Designing a nanobody against a DUF2383 domain-containing protein

The target is a DUF2383 domain-containing protein from Planctomycetota.

Target sequence: MAIVTVEDVLECAERFEQMLAAYYGELSEHAAREGVRMLTDYMSRHRVRILEALDKLSCEQVDRTRSVPLRYGPHVADHTCFEGVTLSPDSDAADVLDAAVNFDECLVRLYRQVLQQDVEEDVKELFESLLHAEQRDEIELKKIKAMDYF

Starting nanobody, numbered sequentially along the chain: QVQLVESGGGLVQAGDSLRLSCAASGRIYIIYATAWFRQAPGKEREFVAAITELPGFTYYADSVRGRFTISKDNAKNTVNLRMNSLKSEDTAIYYCAANTNPLRRRASRPENYDYWGQGTQVTVSS

Predicted structure:
């Protein structure tokens, strides 16, 4: 029986952030619209900063917290999350921002699956911090979309 | 813990077409990009083409653009290189490589690729 630990979930989140940064970076290099190129470049750099923060928070955890087994293995944030969202070089800024919200929702679901379990206080505090950070990012993305410059 | 196996190499005449396949196995979900490199005797390894997993963008060396096509078959977990209008200059050992670090995205840099196949020989005769 494969046991899923807190460390496994953190590694999954880290991998997802790496893939997001690359996804936006590749799109920035191919996007037809200058505004979209700038937006996706910003988003790529933003996910790198989130990844750095995640790595720091993960490194601050003691080994015992990282080794805590989970009753349920949460779904890996992988190609499934990307299948629900497909961007192309012709996508506009609204499409990009909608995709970004969907990716945040994937991470929100991942962290909520951990928090739904009966977890120790240290694990709960860690994943509540991660969850709240993603929820704040989602709010900011929705604000950016609502501002609709031009 | 990704294994790559190339196939489809062989001897062909100039102007012919050939299709290389790279089958990936193991922890394939960690692959960000797959590329083909080639090395002719006495020359340095040369970038040929690459494809990213998401969103599936392709990159080509100038020497093959318009003649070679890289594509991915998700059902078979293979990355294919279709080589048209082959020239004697295309003679080389062709290597499949996988990049598992999305933060190192430059496709043409061999140091960005963590896993390599054994190579398959392509020989183009006049």
């Amino acid at each position: 029986m494969a046991i899923v630990t807190v460390e496994d979930v953190l590694e999954c989140a880290e991998r997802f952030e790496q893939m997001l940064a690359a996804y936006y970076g590749e799109l920035s290099e191919h996007a037809a619209r200058e505004g979209v190129r700038m937006l996706t470049d910003y988003m790529s750099r933003h996910r790198v900063r989130i990844l750095e923060a995640l790595d720091k928070l993960s490194c601050e955890q003691v080994d015992r917290t990282r080794s805590v087994p989970l009753r349920y293995g949460p779904h890996v944030a992988d190609h499934t999350c990307f299948e629900g969202v497909t961007l192309s070089p012709d996508s506009d800024a609204a499409d990009v921002l909608d995709a970004a919200v969907n990716f945040d929702e994937c991470l929100v679901r991942l962290y909520r699956q951990v928090l739904q379990q009966d977890v120790e206080e240290d694990v709960k505090e860690l994943f509540e911090s991660l969850l709240h950070a993603e929820q704040r990012d989602e709010i900011e993305l929705k604000k950016i979309k609502a501002m609709d410059y031009f | 813990q990704v294994q790559l196996v190339e196939s489809g190499g062989g001897l062909v005449q100039a102007g012919d077409s050939l299709r290389l396949s790279c089958a990936a196995s193991g922890r394939i979900y960690i692959i960000y990009a797959t590329a083909w490199f080639r090395q002719a005797p006495g020359k340095e390894r040369e970038f040929v083409a690459a494809i990213t997993e998401l969103p599936g963008f392709t990159y080509y060396a100038d020497s093959v653009r318009g003649r070679f096509t890289i594509s991915k078959d998700n059902a078979k977990n293979t990355v294919n290189l279709r080589m048209n209008s082959l020239k004697s200059e295309d003679t080389a050992i062709y290597y499949c490589a996988a990049n598992t670090n999305p933060l190192r995205r430059r496709a043409s840099r061999p140091e960005n690729y963590d896993y390599w196949g054994q190579g398959t020989q392509v020989t183009v005769s006049s």

Every structure and outcome here is a computer prediction, not a laboratory measurement.

The first trial is R109K, in the binder's CDR3, where the arginine makes no lasting contact with the target. Can you tell me what it does to predicted affinity? It leaves it about unchanged. The lysine makes no lasting contact either, as might be expected of a similar side chain, though the binder's L54 now meets the target's M19. We keep the starting design.

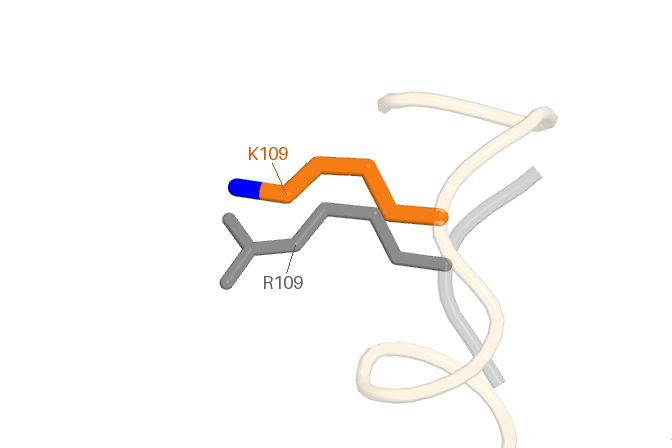
R109K, with the old side chain gray and the new one orange; target residues, blue in these close-ups, are too distant to appear. Throughout, dashed lines are the polar contacts of just the one model drawn; the text counts only contacts that most of the models share.

Now take Y29D with Y59V. The binder's Y29, in CDR1, grazes the target's R15, while Y59, in CDR2, hydrogen-bonds to the target's E26 and rests against H30. Does the pair improve predicted binding? No, it makes it worse. D29 still grazes R15, but V59 loses its partners, and the binder's Y32 lets go of E26. Valine's short reach and missing hydroxyl may be responsible, though we cannot separate the two mutations.

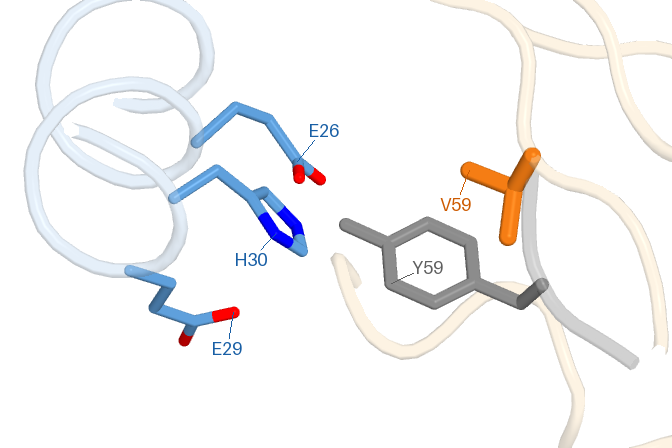
Y59V beside the target's E26, E29 and H30.

Next come Y32F and L54F. In CDR1, Y32 lies against the target's A22 and E26 and hydrogen-bonds to the latter; in CDR2, L54 sits against the target's Y23 and F82. How would you describe the effect on the modelled complex? It is stabilised. F32 gives up the hydrogen bond but adds the target's M19, and F54 extends to H79 and E83. Better coverage of a partly hydrophobic surface is a plausible reason. Both mutations go forward.

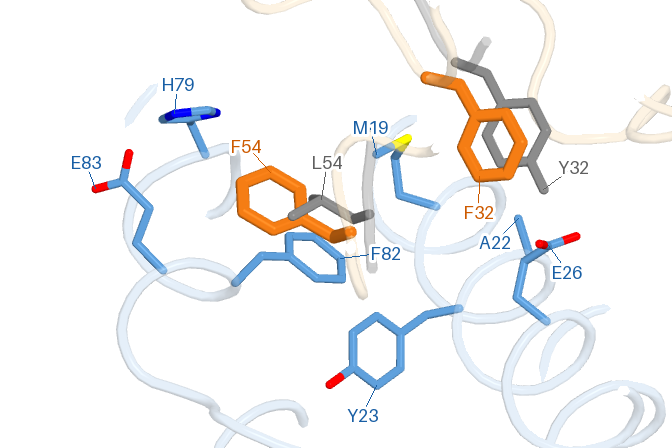
L54F and Y32F among the target's M19, A22, Y23, E26, H79, F82 and E83.

The binder's E53, in CDR2, now leans on the target's H79. What does E53Q do to predicted affinity? It raises it. Glutamine leans on the same histidine, so the contacts don't explain the gain, but shedding a negative charge may help on a target carrying acidic residues such as E26 and E83. Q53 joins the best design so far.

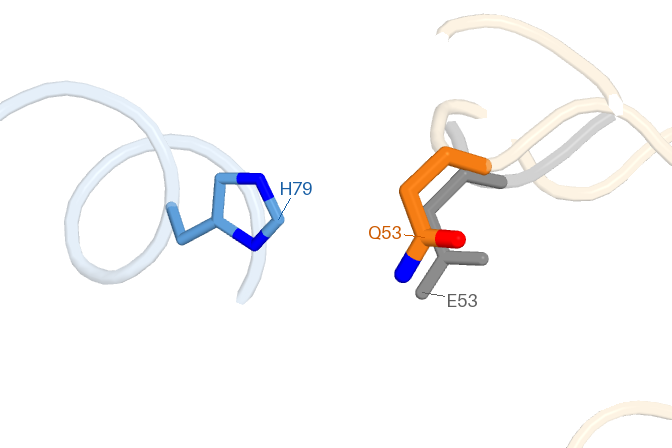
E53Q next to the target's H79.

Consider F54R with F57T, both in CDR2. F54 covers the target's Y23, H79, F82 and E83, and F57 covers E26, L27, H30 and P89. Is binding predicted to improve? No, it becomes far worse. The model cannot place this binder with confidence, so there are no new contacts to read. Trading both rings for polar side chains probably removes too much packing.

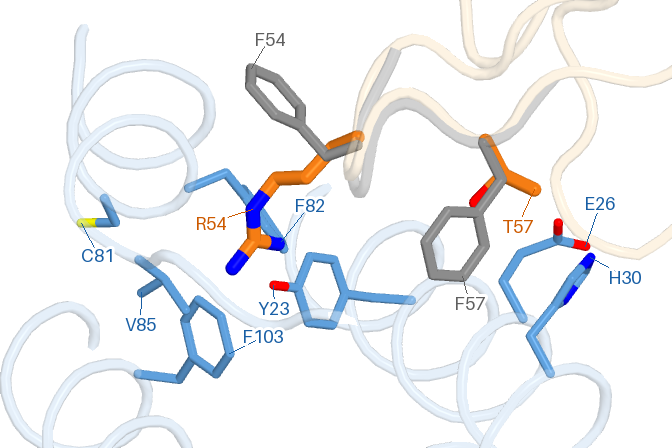
F54R and F57T overlaid on the earlier pose, near target residues including Y23, E26, H30 and F82.

In the best design so far, the binder's Y29 rests on the target's H79 and makes a backbone hydrogen bond with it. How does Y29N affect the modelled bound state? It is essentially unaltered. Asparagine keeps both interactions, suggesting that they don't require a ring. With nothing gained, Y29 stays.

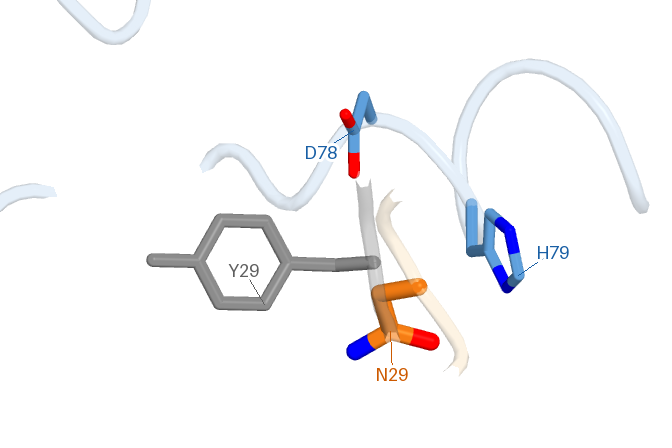
Y29N beside the target's D78 and H79.

F54L restores the original leucine in place of the ring that spans the target's Y23, H79, F82 and E83. Tell me, what happens to predicted affinity? It falls sharply. Leucine holds Y23 and F82 but misses H79 and E83, and the binder's Q53 also leaves H79. This isolates one of the mutations we adopted as a pair: F54 matters in its own right, probably because of its broader reach.

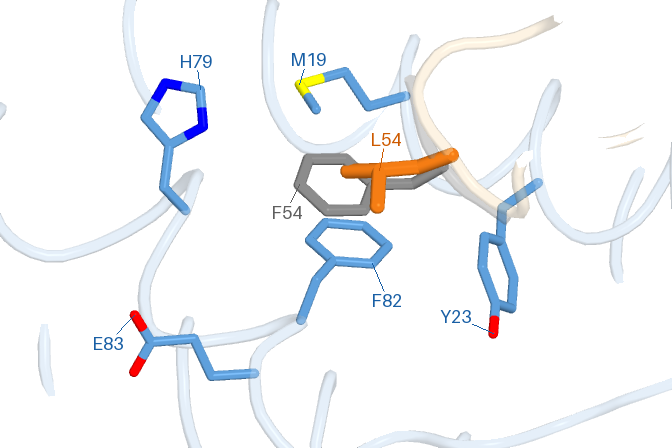
F54L with the target's M19, Y23, H79, F82 and E83.

Now pair Y29L with F32V in CDR1. Y29 contacts the target's H79, and F32 lies across M19, A22 and E26. Do these mutations improve predicted binding? No, they make it much worse. No reliable pose emerges. Since position 29 tolerates asparagine, we might suspect that valine is too small to replace F32, but neither mutation is tested alone.

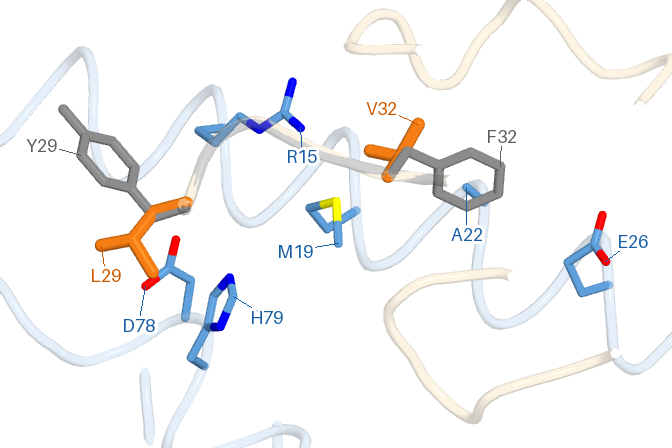
F32V and Y29L overlaid on the earlier pose, with the target's R15, M19, A22, E26, D78 and H79.

In CDR3, the binder's T100 makes a backbone hydrogen bond with the target's R15. What is the impact of T100L on the modelled complex? It is destabilised. The bond survives and leucine finds no new partner, so the contacts offer no explanation. Perhaps the small, branched threonine better supports the loop's shape.

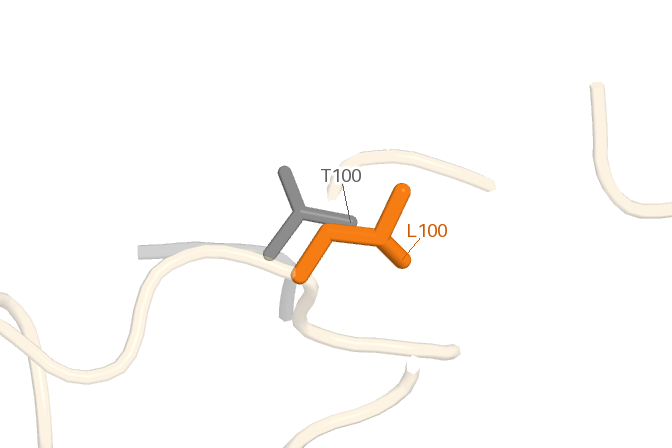
T100L, with no target residue near enough to be drawn.

Further along that loop, P102 nestles against the target's R15, Q18 and M19. What would you expect P102I to do to predicted affinity? It lowers it greatly. The binder's placement becomes uncertain. Proline restricts the backbone as well as providing a compact nonpolar surface, and isoleucine may either loosen the loop or crowd the target's helix.

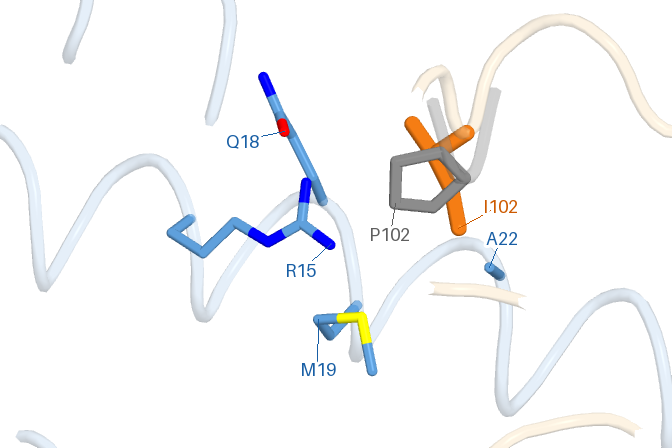
P102I overlaid on the earlier pose, beside the target's R15, Q18, M19 and A22.

Also in CDR3, R105 lies along the target's A22, G25 and E26 and forms salt bridges with E26 and E29. Does R105V improve predicted binding? No, it makes it far worse. The model finds no arrangement it trusts. Valine has neither arginine's length nor its charge, and this acidic stretch of helix probably calls for both.

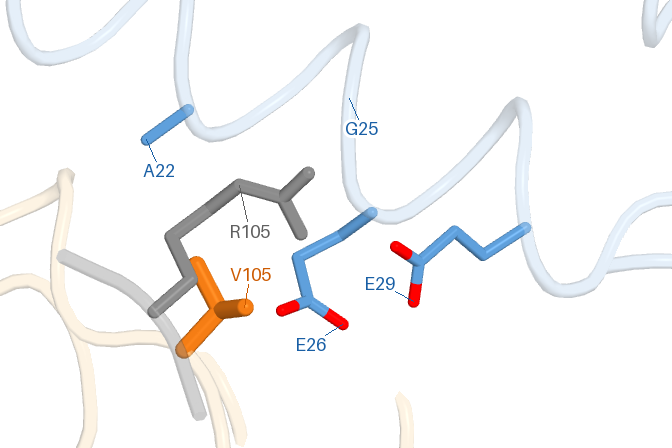
R105V with the target's A22, G25, E26 and E29.

The next trial combines Y29D and F54I. The binder's Y29 meets the target's H79, as does F54, which also covers Y23, F82 and E83. How would you characterise the effect on the predicted bound state? It is destabilised. D29 only brushes H79, I54 retains just Y23 and F82, and the binder's Q53 comes off H79. The resemblance to F54L points toward the missing ring, although the aspartate may contribute.

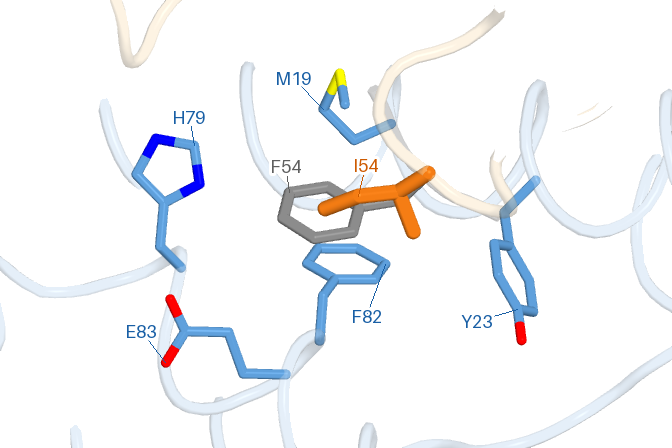
F54I among the target's M19, Y23, H79, F82 and E83.

The binder's P55, in CDR2, sits against the target's Y23 and E26. Can you tell me what P55G does to predicted affinity? It lowers it. Glycine scarcely reaches Y23, and its neighbours suffer too: Q53 loses the target's H79, F54 loses E83 and F57 loses P89. Removing the side chain likely leaves a gap and a looser loop.

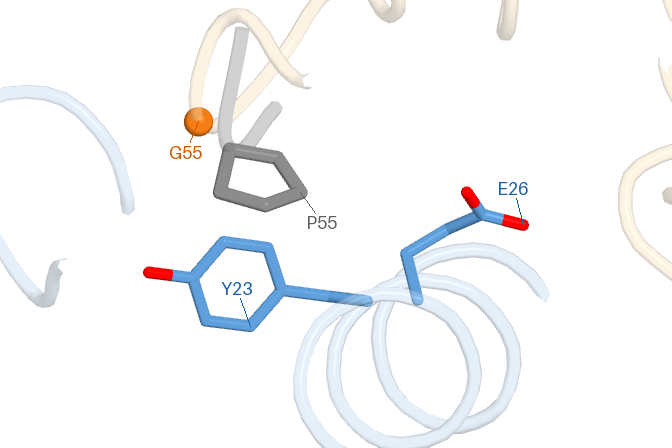
P55G beside the target's Y23 and E26.

F54N puts a small amide where the binder's ring touches the target's Y23, H79, F82 and E83. Is predicted binding better for it? No, it is worse. Asparagine keeps only Y23 and F82, just as leucine and isoleucine do. Polar and greasy replacements alike fall short, which suggests that the ring's size and flat shape matter more than hydrophobicity alone.

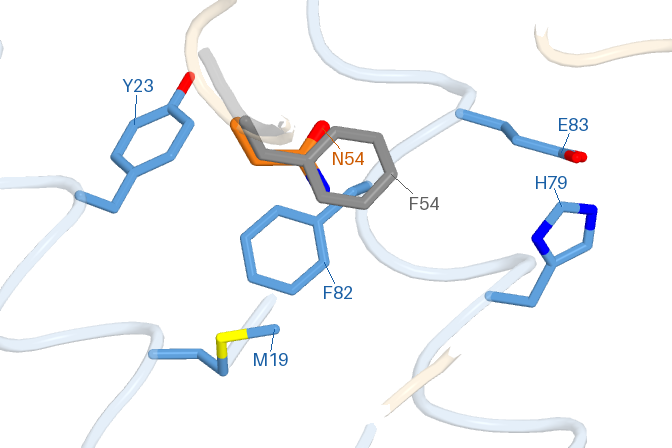
F54N with the target's M19, Y23, H79, F82 and E83.

Take Y29R together with T52S. The binder's Y29 lies on the target's H79, and T52, in CDR2, presses against the target's E26. What becomes of the modelled complex? It is strongly destabilised. Without a dependable pose, we have no contacts to explain this. The arginine may fit poorly, or threonine's methyl group may be missed, and this trial cannot tell us which.

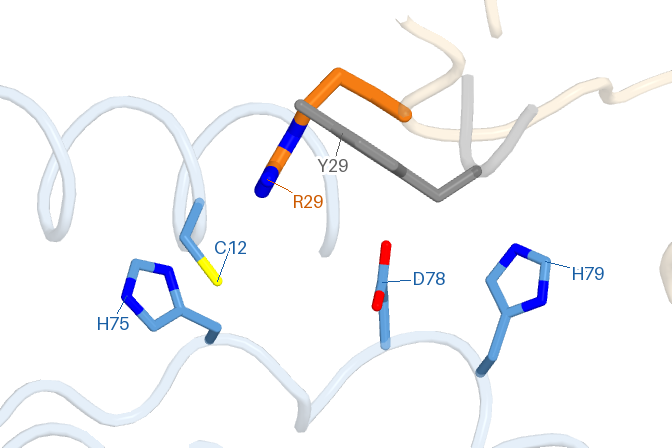
Y29R overlaid on the earlier pose, near the target's C12, H75, D78 and H79.

Return to the binder's P55, against the target's Y23 and E26. What does P55F do to predicted affinity? It raises it. F55 keeps both partners, adds the target's L27 and makes a backbone hydrogen bond with E26. The whole pose shifts: the binder's Y29 settles on R15, I30 trades its bond with R15 for contact with Q18, F32 exchanges M19 for G25, and Q53 leaves H79. The ring probably fills space that proline cannot, while freeing a backbone NH that proline lacks. We carry F55 forward.

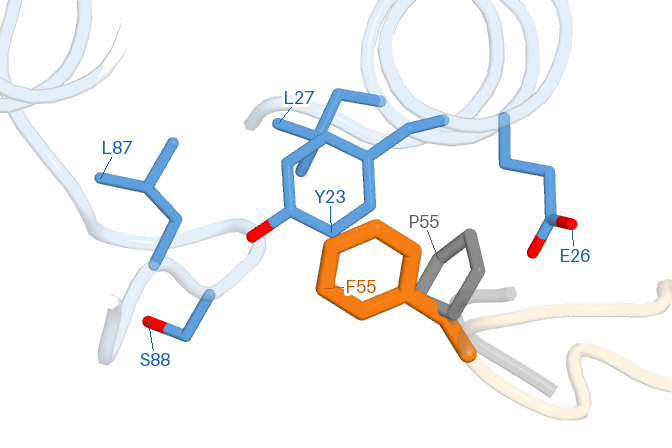
P55F, with the old binder overlaid on the new pose, beside the target's Y23, E26, L27, L87 and S88.

Now try R27E with F55R. The binder's R27, in CDR1, skims the target's Q18, while F55 packs against Y23, E26 and L27 and has its backbone bond with E26. Do they improve predicted binding? No, they make it far worse. E27 has no lasting contact. R55 keeps the E26 bond and adds one to the backbone of the target's L87, but the ring's packing is gone, and the binder's F54 slips off F82. Hydrogen bonding seems a poor substitute for that packing, though the charge reversal at position 27 may share the blame.

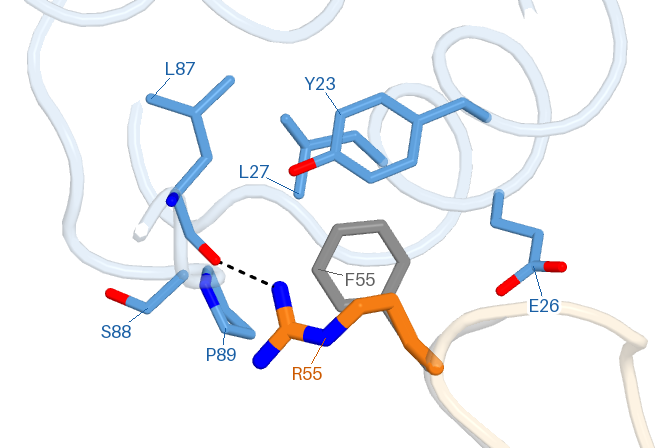
F55R among the target's Y23, E26, L27, L87, S88 and P89.

The best design overall therefore carries Y32F, E53Q, L54F and P55F. It is predicted to bind far better than the starting nanobody, with a confidently modelled interface.

Final sequence: QVQLVESGGGLVQAGDSLRLSCAASGRIYIIFATAWFRQAPGKEREFVAAITQFFGFTYYADSVRGRFTISKDNAKNTVNLRMNSLKSEDTAIYYCAANTNPLRRRASRPENYDYWGQGTQVTVSS

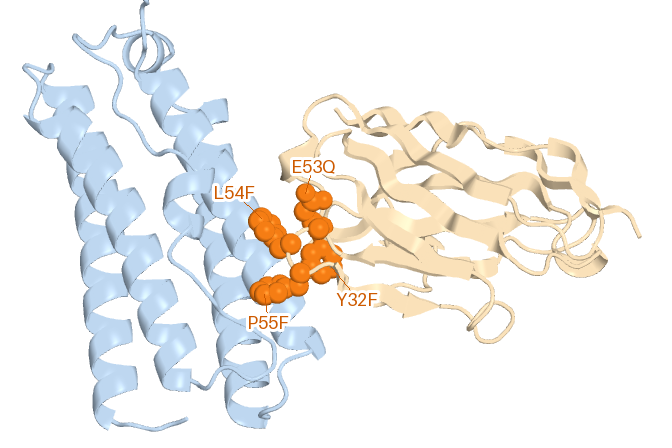
The final complex, with the target pale blue, the binder pale orange and the side chains that differ from the start as orange spheres.

So what does this target want? Above all, the predictions favor aromatic side chains in CDR2. In the final pose, the binder's F54 covers the target's M19, A22, Y23 and F82, F55 covers Y23, E26 and L27, and F57 covers E26, H30 and P89. The target's E26 is the hub, hydrogen-bonding with the binder's T52 and with the backbone at positions 53 to 55, where neutral glutamine is preferred to glutamate at 53. The binder's F32, against the target's A22, G25 and E26, and Y59, against H30, also look worth keeping, though like F57 and T52 they are only tested alongside other mutations.

In CDR3, judging from trials in the earlier pose, the predictions favor threonine at 100, proline at 102 and a long, positively charged side chain at 105. The binder's P102 ends up on the target's A21 and A22, L103 on R45 and V48, and R105 in salt bridges with E29 and D41, despite the like charge of R45 nearby. Conservative change at 109, or asparagine at 29, makes little difference. What the predictions discourage is shrinking the side chains at 54 and 55, giving up aromatic packing for polar groups, and replacing the CDR3 proline or R105 with branched hydrophobic residues.